Designing a minibinder against an Actinomycetes nitroreductase

Target nitroreductase: MTPHTMSVAEAIRTRRTVRHYRPDPIPAATLDTLLALAIEAPTSWNLQDRSIVAVTSDEGREALAWATGGQPQPQEAPLMLVFVAEPLSWRDDHSDVYDQARRSGAWNEEFVTMFSAASQAFQTDLEERGLLREYAVKDAMIAASYVMLAATEMGLATSPMNGWDETKVKKTIGIGDRDDLAIALLMSVGYPAEERRHPGRRAQERNVFHESYGSPGNTCTSS

Starting binder: MSAVEYFFSFMPDTAYRVRMLRRMLKVLEEDPNSNSPAVKKVKKQARRLLRIYERELRREKRRR

Here is the predicted structure of the unmutated complex.
């Protein structure tokens, strides 16, 4: 039997937040592929200013459940992902990123020179405006979105989670003293123990506007 | 169009372009490899563009 390949559009429409998981472990090859796809997510300036912590131990998942005020998903799911934003990593050495882009032929030496200097200027401007955390969290959330779609294509379900205590999450993953890092999202991942119906979305015109916020995209059906 | 000029064409306004070009030049002047041909070329492009935008910014300020 040839497996059905799920399109991106199909994954987007099929994805559901579930609250109950089968206890079945995620195969190691599946997990490795899922995490490799997560870091394909774009980041500003290719800074890759996000990290993902995969938590599978009973102890770690129990601690994350406590960090969520006792939500059941961290212990029911075989995998918890912690998405970490890195507001200050733009200051780190990025020679490896630029060397990789040169070797692939994507960026020539003049482009790398311009791009690296421009990125430093831009990130300095964000720092002066107090926006580094906001932009790093945006980058981490793109990776989280990639995981939700890739997991759906693999027959997994996910639950992006709210209501967690950042300090407890940081302690669980070994960064309790890192005020320079931000927790962007917790996500449970596993095989679903339930089938959830799509709850619906508002009509497109409620949240999609044209040219100006609030402006409909109406075209006359006759003119 | 140079890569520098193309990149800055997406910046929102003249004052912002000037500010970012000045920061970019500071980064390039402090680069340990500042003698490399690529860094010299990009600095030259950035200085030229900075002069253009500084002149434009002065014109904009005089109008208002």
């Amino acid at each position: 039997m040839t497996p059905h390949t799920m399109s991106v559009a199909e994954a987007i429409r099929t994805r559901r937040t579930v609250r109950h998981y089968r206890p079945d472990p995620i195969p190691a090859a599946t997990l490795d592929t899922l995490l490799a796809l997560a870091i394909e997510a774009p980041t500003s300036w290719n800074l890759q200013d996000r990290s993902i912590v995969a938590v599978t131990s009973d102890e770690g998942r129990e601690a994350l459940a406590w960090a969520t005020g006792g939500q059941p998903q961290p212990q029911e799911a075989p995998l918890m992902l912690v998405f970490v934003a890195e507001p200050l990593s733009w200051r780190d050495d990025h020679s490896d990123v630029y060397d990789q882009a040169r070797r692939s032929g994507a960026w020539n030496e003049e482009f790398v020179t311009m791009f690296s200097a421009a990125s430093q200027a831009f990130q300095t401007d964000l720092e002066e405006r107090g926006l580094l955390r906001e932009y790093a969290v945006k980058d981490a959330m793109i990776a989280a979105s990639y995981v939700m779609l890739a997991a759906t294509e693999m027959g997994l379900a996910t639950s992006p989670m709210n209501g967690w205590d950042e300090t407890k999450v940081k302690k669980t993953i070994g960064i309790g003293d890192r005020d320079d890092l931000a927790i962007a999202l917790l996500m449970s991942v596993g095989y679903p123990a339930e089938e959830r119906r799509h709850p619906g979305r508002r009509a497109q015109e409620r949240n999609v506007f044209h040219e100006s916020y609030g402006s409909p995209g109406n075209t006359c059906t006759s003119s | 169009m140079s890569a520098v000029e193309y990149f800055f064409s997406f910046m929102p306004d003249t004052a912002y372009r000037v500010r970012m070009l000045r920061r970019m030049l500071k980064v390039l002047e402090e680069d340990p490899n500042s003698n490399s041909p690529a860094v010299k070329k990009v600095k030259k492009q950035a200085r030229r563009l900075l002069r253009i935008y500084e002149r434009e910014l002065r014109r904009e300020k005089r109008r208002r």

All structures and effects here were computed by comparing predicted complexes, not measured.

1. For A3V/Y16F/M20L/E30N, binding was computed to be tighter than for the starting binder. Binder Ala3 had only grazed target Met114, whereas the larger Val3 packed against Glu110, Phe111 and Met114. Phe16 settled against target Phe122, which Tyr16 had just brushed, and Leu20 kept Phe122 while trading Asp125 for Ala121. Position 30 made no lasting contact. Better hydrophobic packing was a plausible cause, and all four mutations were carried forward as the running best.

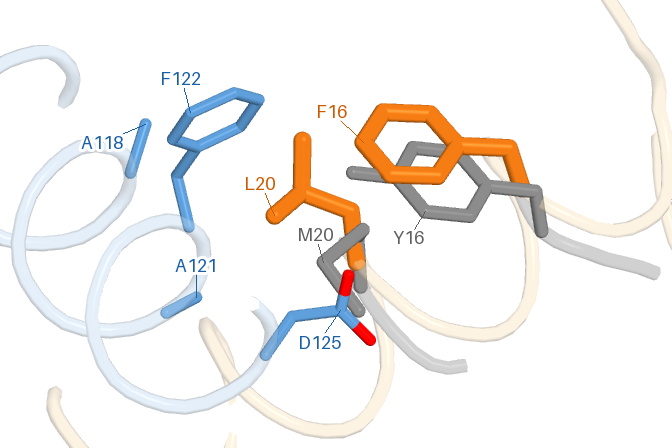
M20L and Y16F near target Ala118, Ala121, Phe122 and Asp125, with old side chains gray, new ones orange and target residues blue. In every panel, a dashed line is a polar contact in that particular model; the text follows the consensus of the predictions, so the two can differ.

2. The binder bearing L28T/A38N was predicted to underperform the running best. On the binder's second helix, Leu28 had covered target Ala117, which the shorter, polar threonine hardly reached. Position 38, on the third helix, met target Glu109 either way, so lost packing at 28 was the likelier cause.

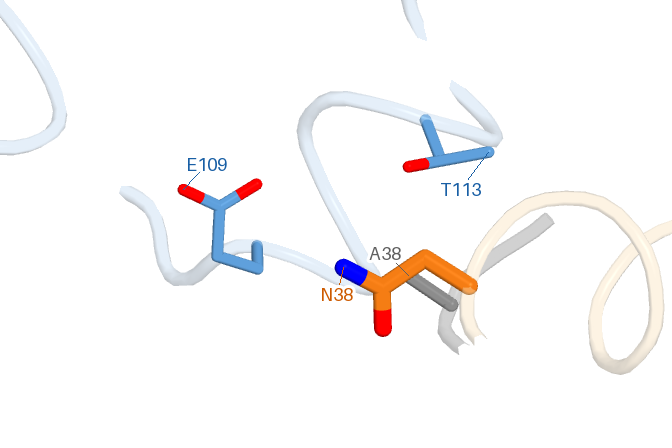
A38N beside target Glu109 and Thr113.

3. The F7V/F16R/L20V/V42K mutant was expected to bind far less avidly than the running best. It could not be placed reliably on the target. Binder Phe7 had lain against target Trp45, Met114 and Phe115, Phe16 and Leu20 against Phe122, and Val42 against Thr113 and Met114. Shrinking two of these side chains and charging the other two probably disrupted the hydrophobic center of the interface.

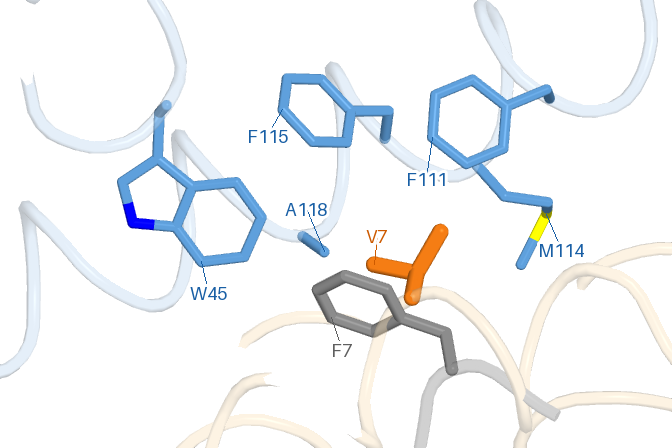
F7V among target Trp45, Phe111, Met114, Phe115 and Ala118.

4. The modelled interface of V3E/F7Y/V27A/L28A was far worse than that of the running best. No dependable binding arrangement emerged, so explanations rested on the old contacts. Glu3 would bring a negative charge near target Glu110, Tyr7 would add a hydroxyl to a nonpolar site, and the two alanines would leave target Ala117 less covered.

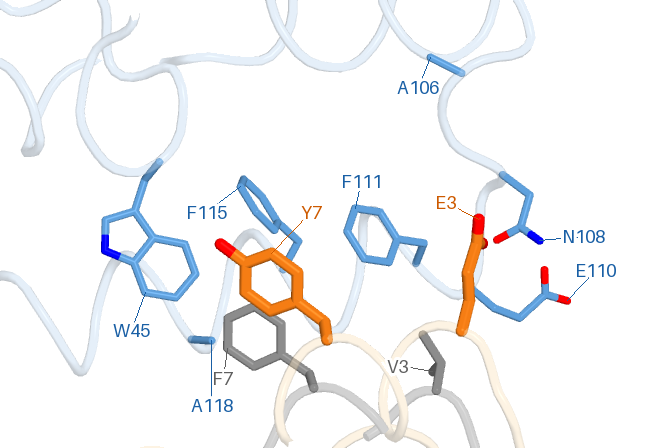
F7Y and V3E with target Trp45, Ala106, Asn108, Glu110, Phe111, Phe115 and Ala118.

5. Much weaker binding was computed for F7L/L28G. Its position on the target was again uncertain. Branched leucine may have fitted poorly where Phe7 had met target Trp45, Met114 and Phe115. Glycine removed the side chain covering target Ala117 and also tends to destabilize helices, so either mutation could have been responsible.

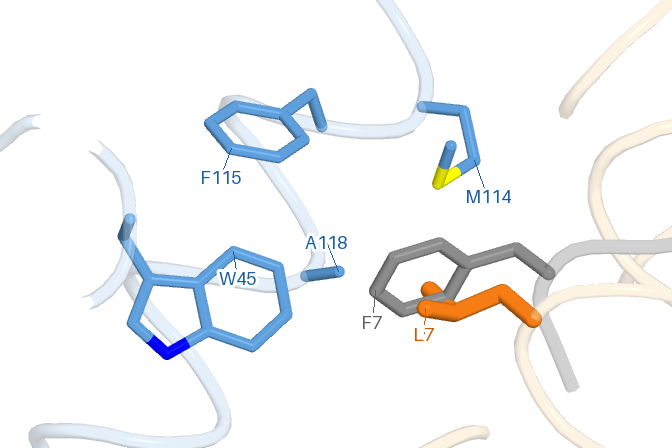
F7L beside target Trp45, Met114, Phe115 and Ala118.

6. In the predictions, the binder bearing R23L/M24F fell short of the running best. Binder Arg23 had formed salt bridges with target Asp125 and Glu128; leucine packed against Ala121, Thr124 and Asp125 but could form neither bridge. Phe24 added target Met114 to the Ala117 and Ala118 contacts of Met24, while binder Val3 lost Phe111 and Val4 lost Met114. Both the missing charge and the bulkier ring were suspects.

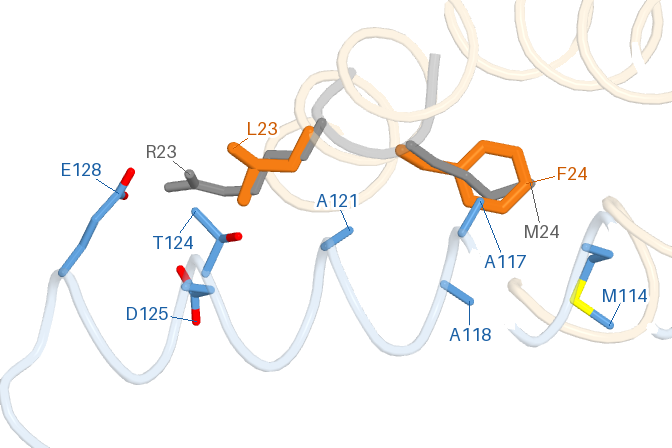
R23L and M24F facing target Met114, Ala117, Ala118, Ala121, Thr124, Asp125 and Glu128.

7. The R23I/M24F/A38Q mutant was predicted to bind less avidly than the running best. Isoleucine likewise gave up both salt bridges, and the same Val3 and Val4 contacts disappeared. Binder Phe7 exchanged target Phe115 for Ala118, while Gln38 reached Thr113 as well as Glu109. Because Phe24 was present again, the cost of losing the charge remained unseparated.

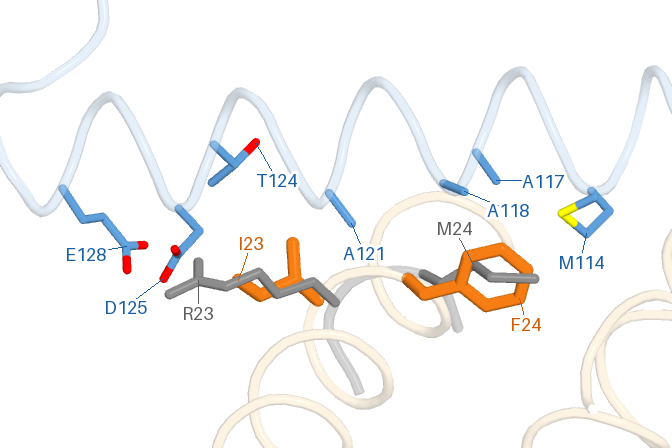
R23I and M24F facing target Met114, Ala117, Ala118, Ala121, Thr124, Asp125 and Glu128.

8. For V3R/F16Y/K41Y, the computed interface was worse than that of the running best. Arg3 retained only target Phe111 from valine's three partners, and Tyr16 still met Phe122. Tyr41 lay against target Glu110 without the salt bridge that lysine had made. A positive charge at 3 apparently could not make up for these losses.

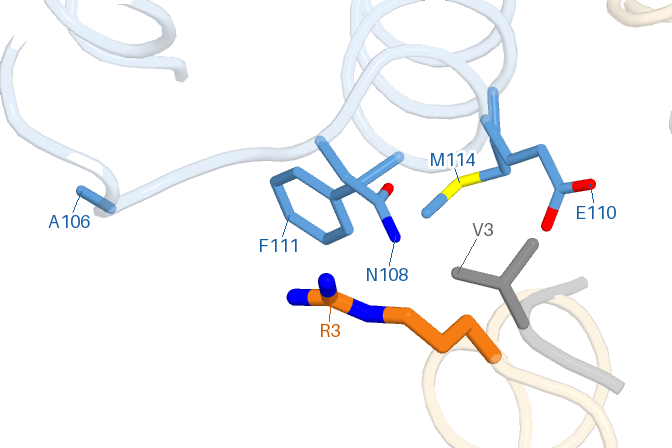
V3R near target Ala106, Asn108, Glu110, Phe111 and Met114.

9. Weaker binding was computed for V3P/F16A. Pro3 kept target Glu110 and Met114 but lost Phe111, and Ala16 was too short to reach Phe122. Binder Arg19 and Leu20 gained packing against target Asp125, which seemingly did not compensate for the reduced contact with aromatic rings.

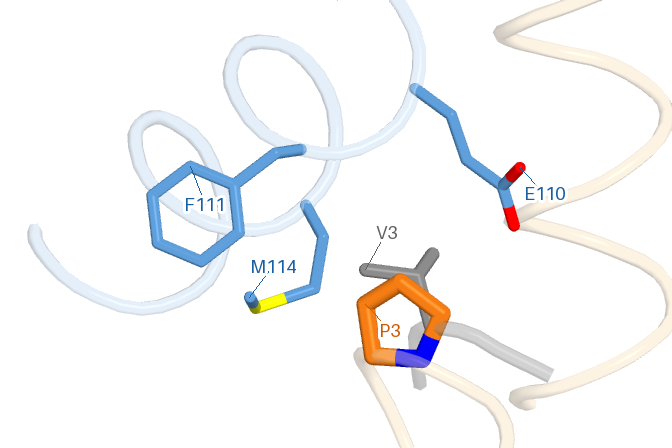
V3P next to target Glu110, Phe111 and Met114.

10. The binder bearing F7W/F16M was predicted to do worse than the running best. Trp7 kept target Trp45, Met114 and Phe115, Met16 kept Phe122, and binder Leu20 gained Asp125. These contacts did not explain the decline, although the larger indole ring may have fitted less comfortably.

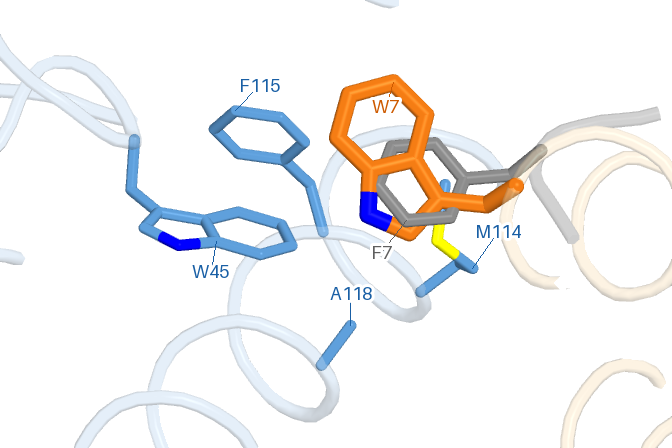
F7W among target Trp45, Met114, Phe115 and Ala118.

11. The F7M/R23K mutant was expected to bind more avidly than the running best. Met7 retained all three of phenylalanine's partners, and its flexible, unbranched chain may have suited the site better than a ring. Lys23 preserved the salt bridges to target Asp125 and Glu128 and added packing against Thr124. Binder Val3 lost target Phe111, evidently a dispensable contact. Both mutations were kept, their separate contributions unknown.

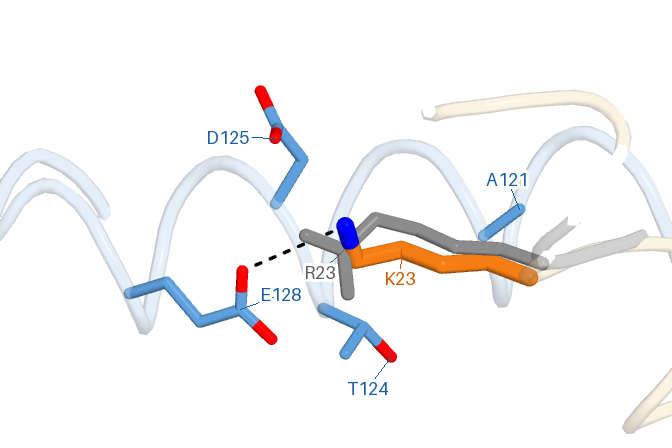
R23K with target Ala121, Thr124, Asp125 and Glu128.

12. The modelled interface of F8M/I52V was better than that of the running best. Neither position, on the binder's first and third helices respectively, touched the target consistently before or after, and binder Met24 lost a contact with target Met114. The contacts left the gain unexplained; altered packing within the binder was one possibility. Both mutations were carried forward.

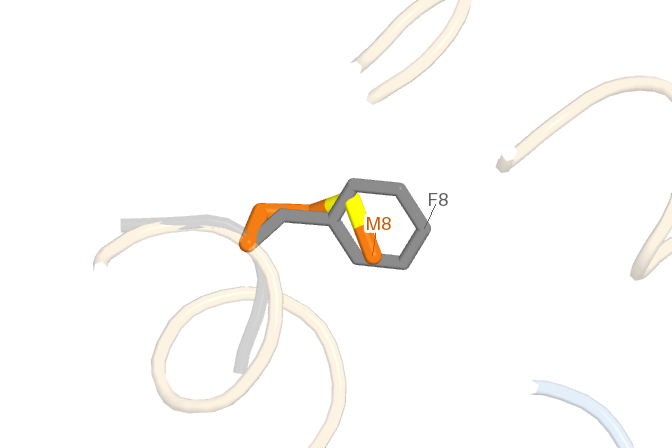
F8M, with no target residue near enough to be drawn.

13. Essentially unaltered binding was computed for V27Y/S34R. Tyr27 kept valine's contact with target Ala117 and also lay against Gln120, while loop position 34 stayed clear of the target. This edge of the interface seemed to tolerate a ring without rewarding it, and neither mutation was kept.

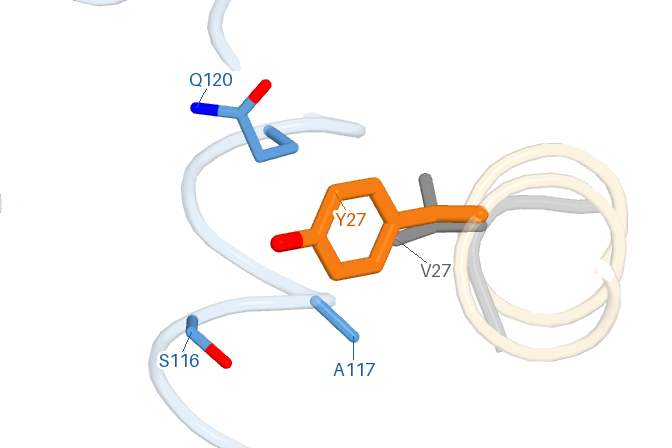
V27Y near target Ser116, Ala117 and Gln120.

14. The binder bearing F16L/A38V/L49A was predicted to outperform the running best. Val38 packed against target Glu109 and Glu110, whereas alanine had reached only Glu109. Leu16 gave up target Phe122 and merely brushed Asp125, so an aromatic ring at 16 was not essential. Position 49 remained off the interface. The added packing at 38 may have helped, and all three mutations were retained.

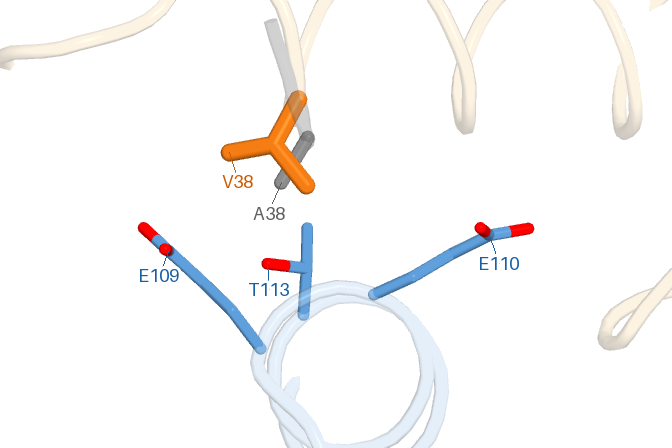
A38V beside target Glu109, Glu110 and Thr113.

15. The R19K/L20Y/K41I mutant was expected to bind far less avidly than the running best. Lys19 kept arginine's salt bridge to target Asp125 and avoided its close approach to the like-charged Arg129. Tyr20 retained target Ala121 and Phe122 and hydrogen-bonded to Asp125, but binder Lys23 lost its bridge to that residue and its packing against Thr124. Ile41 forfeited the salt bridge to target Glu110, and binder Met11 lost Trp45. One new hydrogen bond was probably a poor exchange for these interactions.

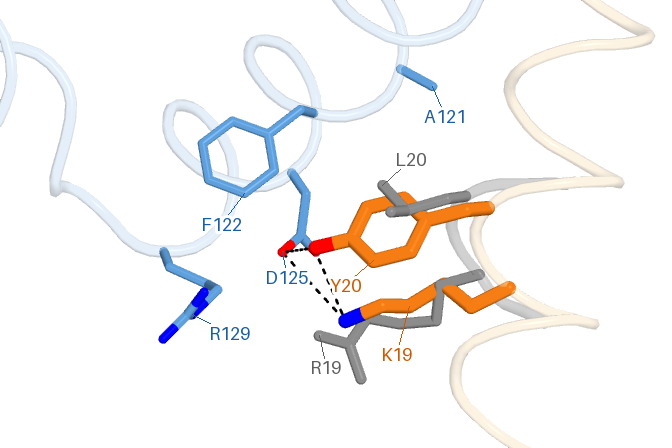
L20Y and R19K near target Ala121, Phe122, Asp125 and Arg129.

The best design overall was variant 14, which had a confidently modelled interface and was predicted to be far better than the starting binder.

Final binder: MSVVEYMMSFMPDTALRVRLLRKMLKVLENDPNSNSPVVKKVKKQARRALRVYERELRREKRRR

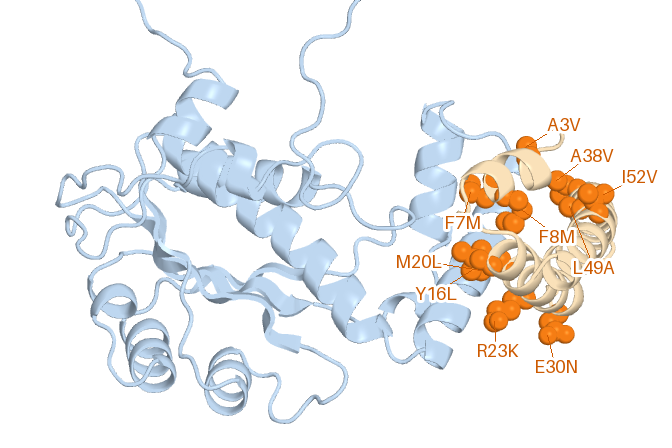
The final complex, with the target pale blue, the binder pale orange and side chains that differ from the start as orange spheres.

The predictions favored a hydrophobic center flanked by positive charges, though every mutation was judged in combination with others. In the center, binder Met7 covered target Trp45, Met114 and Phe115, and Met11 met Trp45 and Phe122. Medium-sized nonpolar side chains at binder positions 20, 24, 27 and 28 covered the target helix from Ala117 to Phe122, while valines at 3, 38 and 42 packed along the stretch from Glu109 to Met114. On the flanks, binder Lys41 paired with target Glu110, which also hydrogen-bonded to binder Gln45. Binder Arg19 paired with target Asp125, and Lys23 with both Asp125 and Glu128.

The predictions argued against removing the positive charge at binder position 23 or 41, shortening Leu28, charging position 3 or 42, and placing aromatic rings at 20 or 24. At position 7, methionine was the preferred choice and phenylalanine was workable, whereas valine, leucine, tyrosine and tryptophan appeared only in variants predicted to bind more weakly.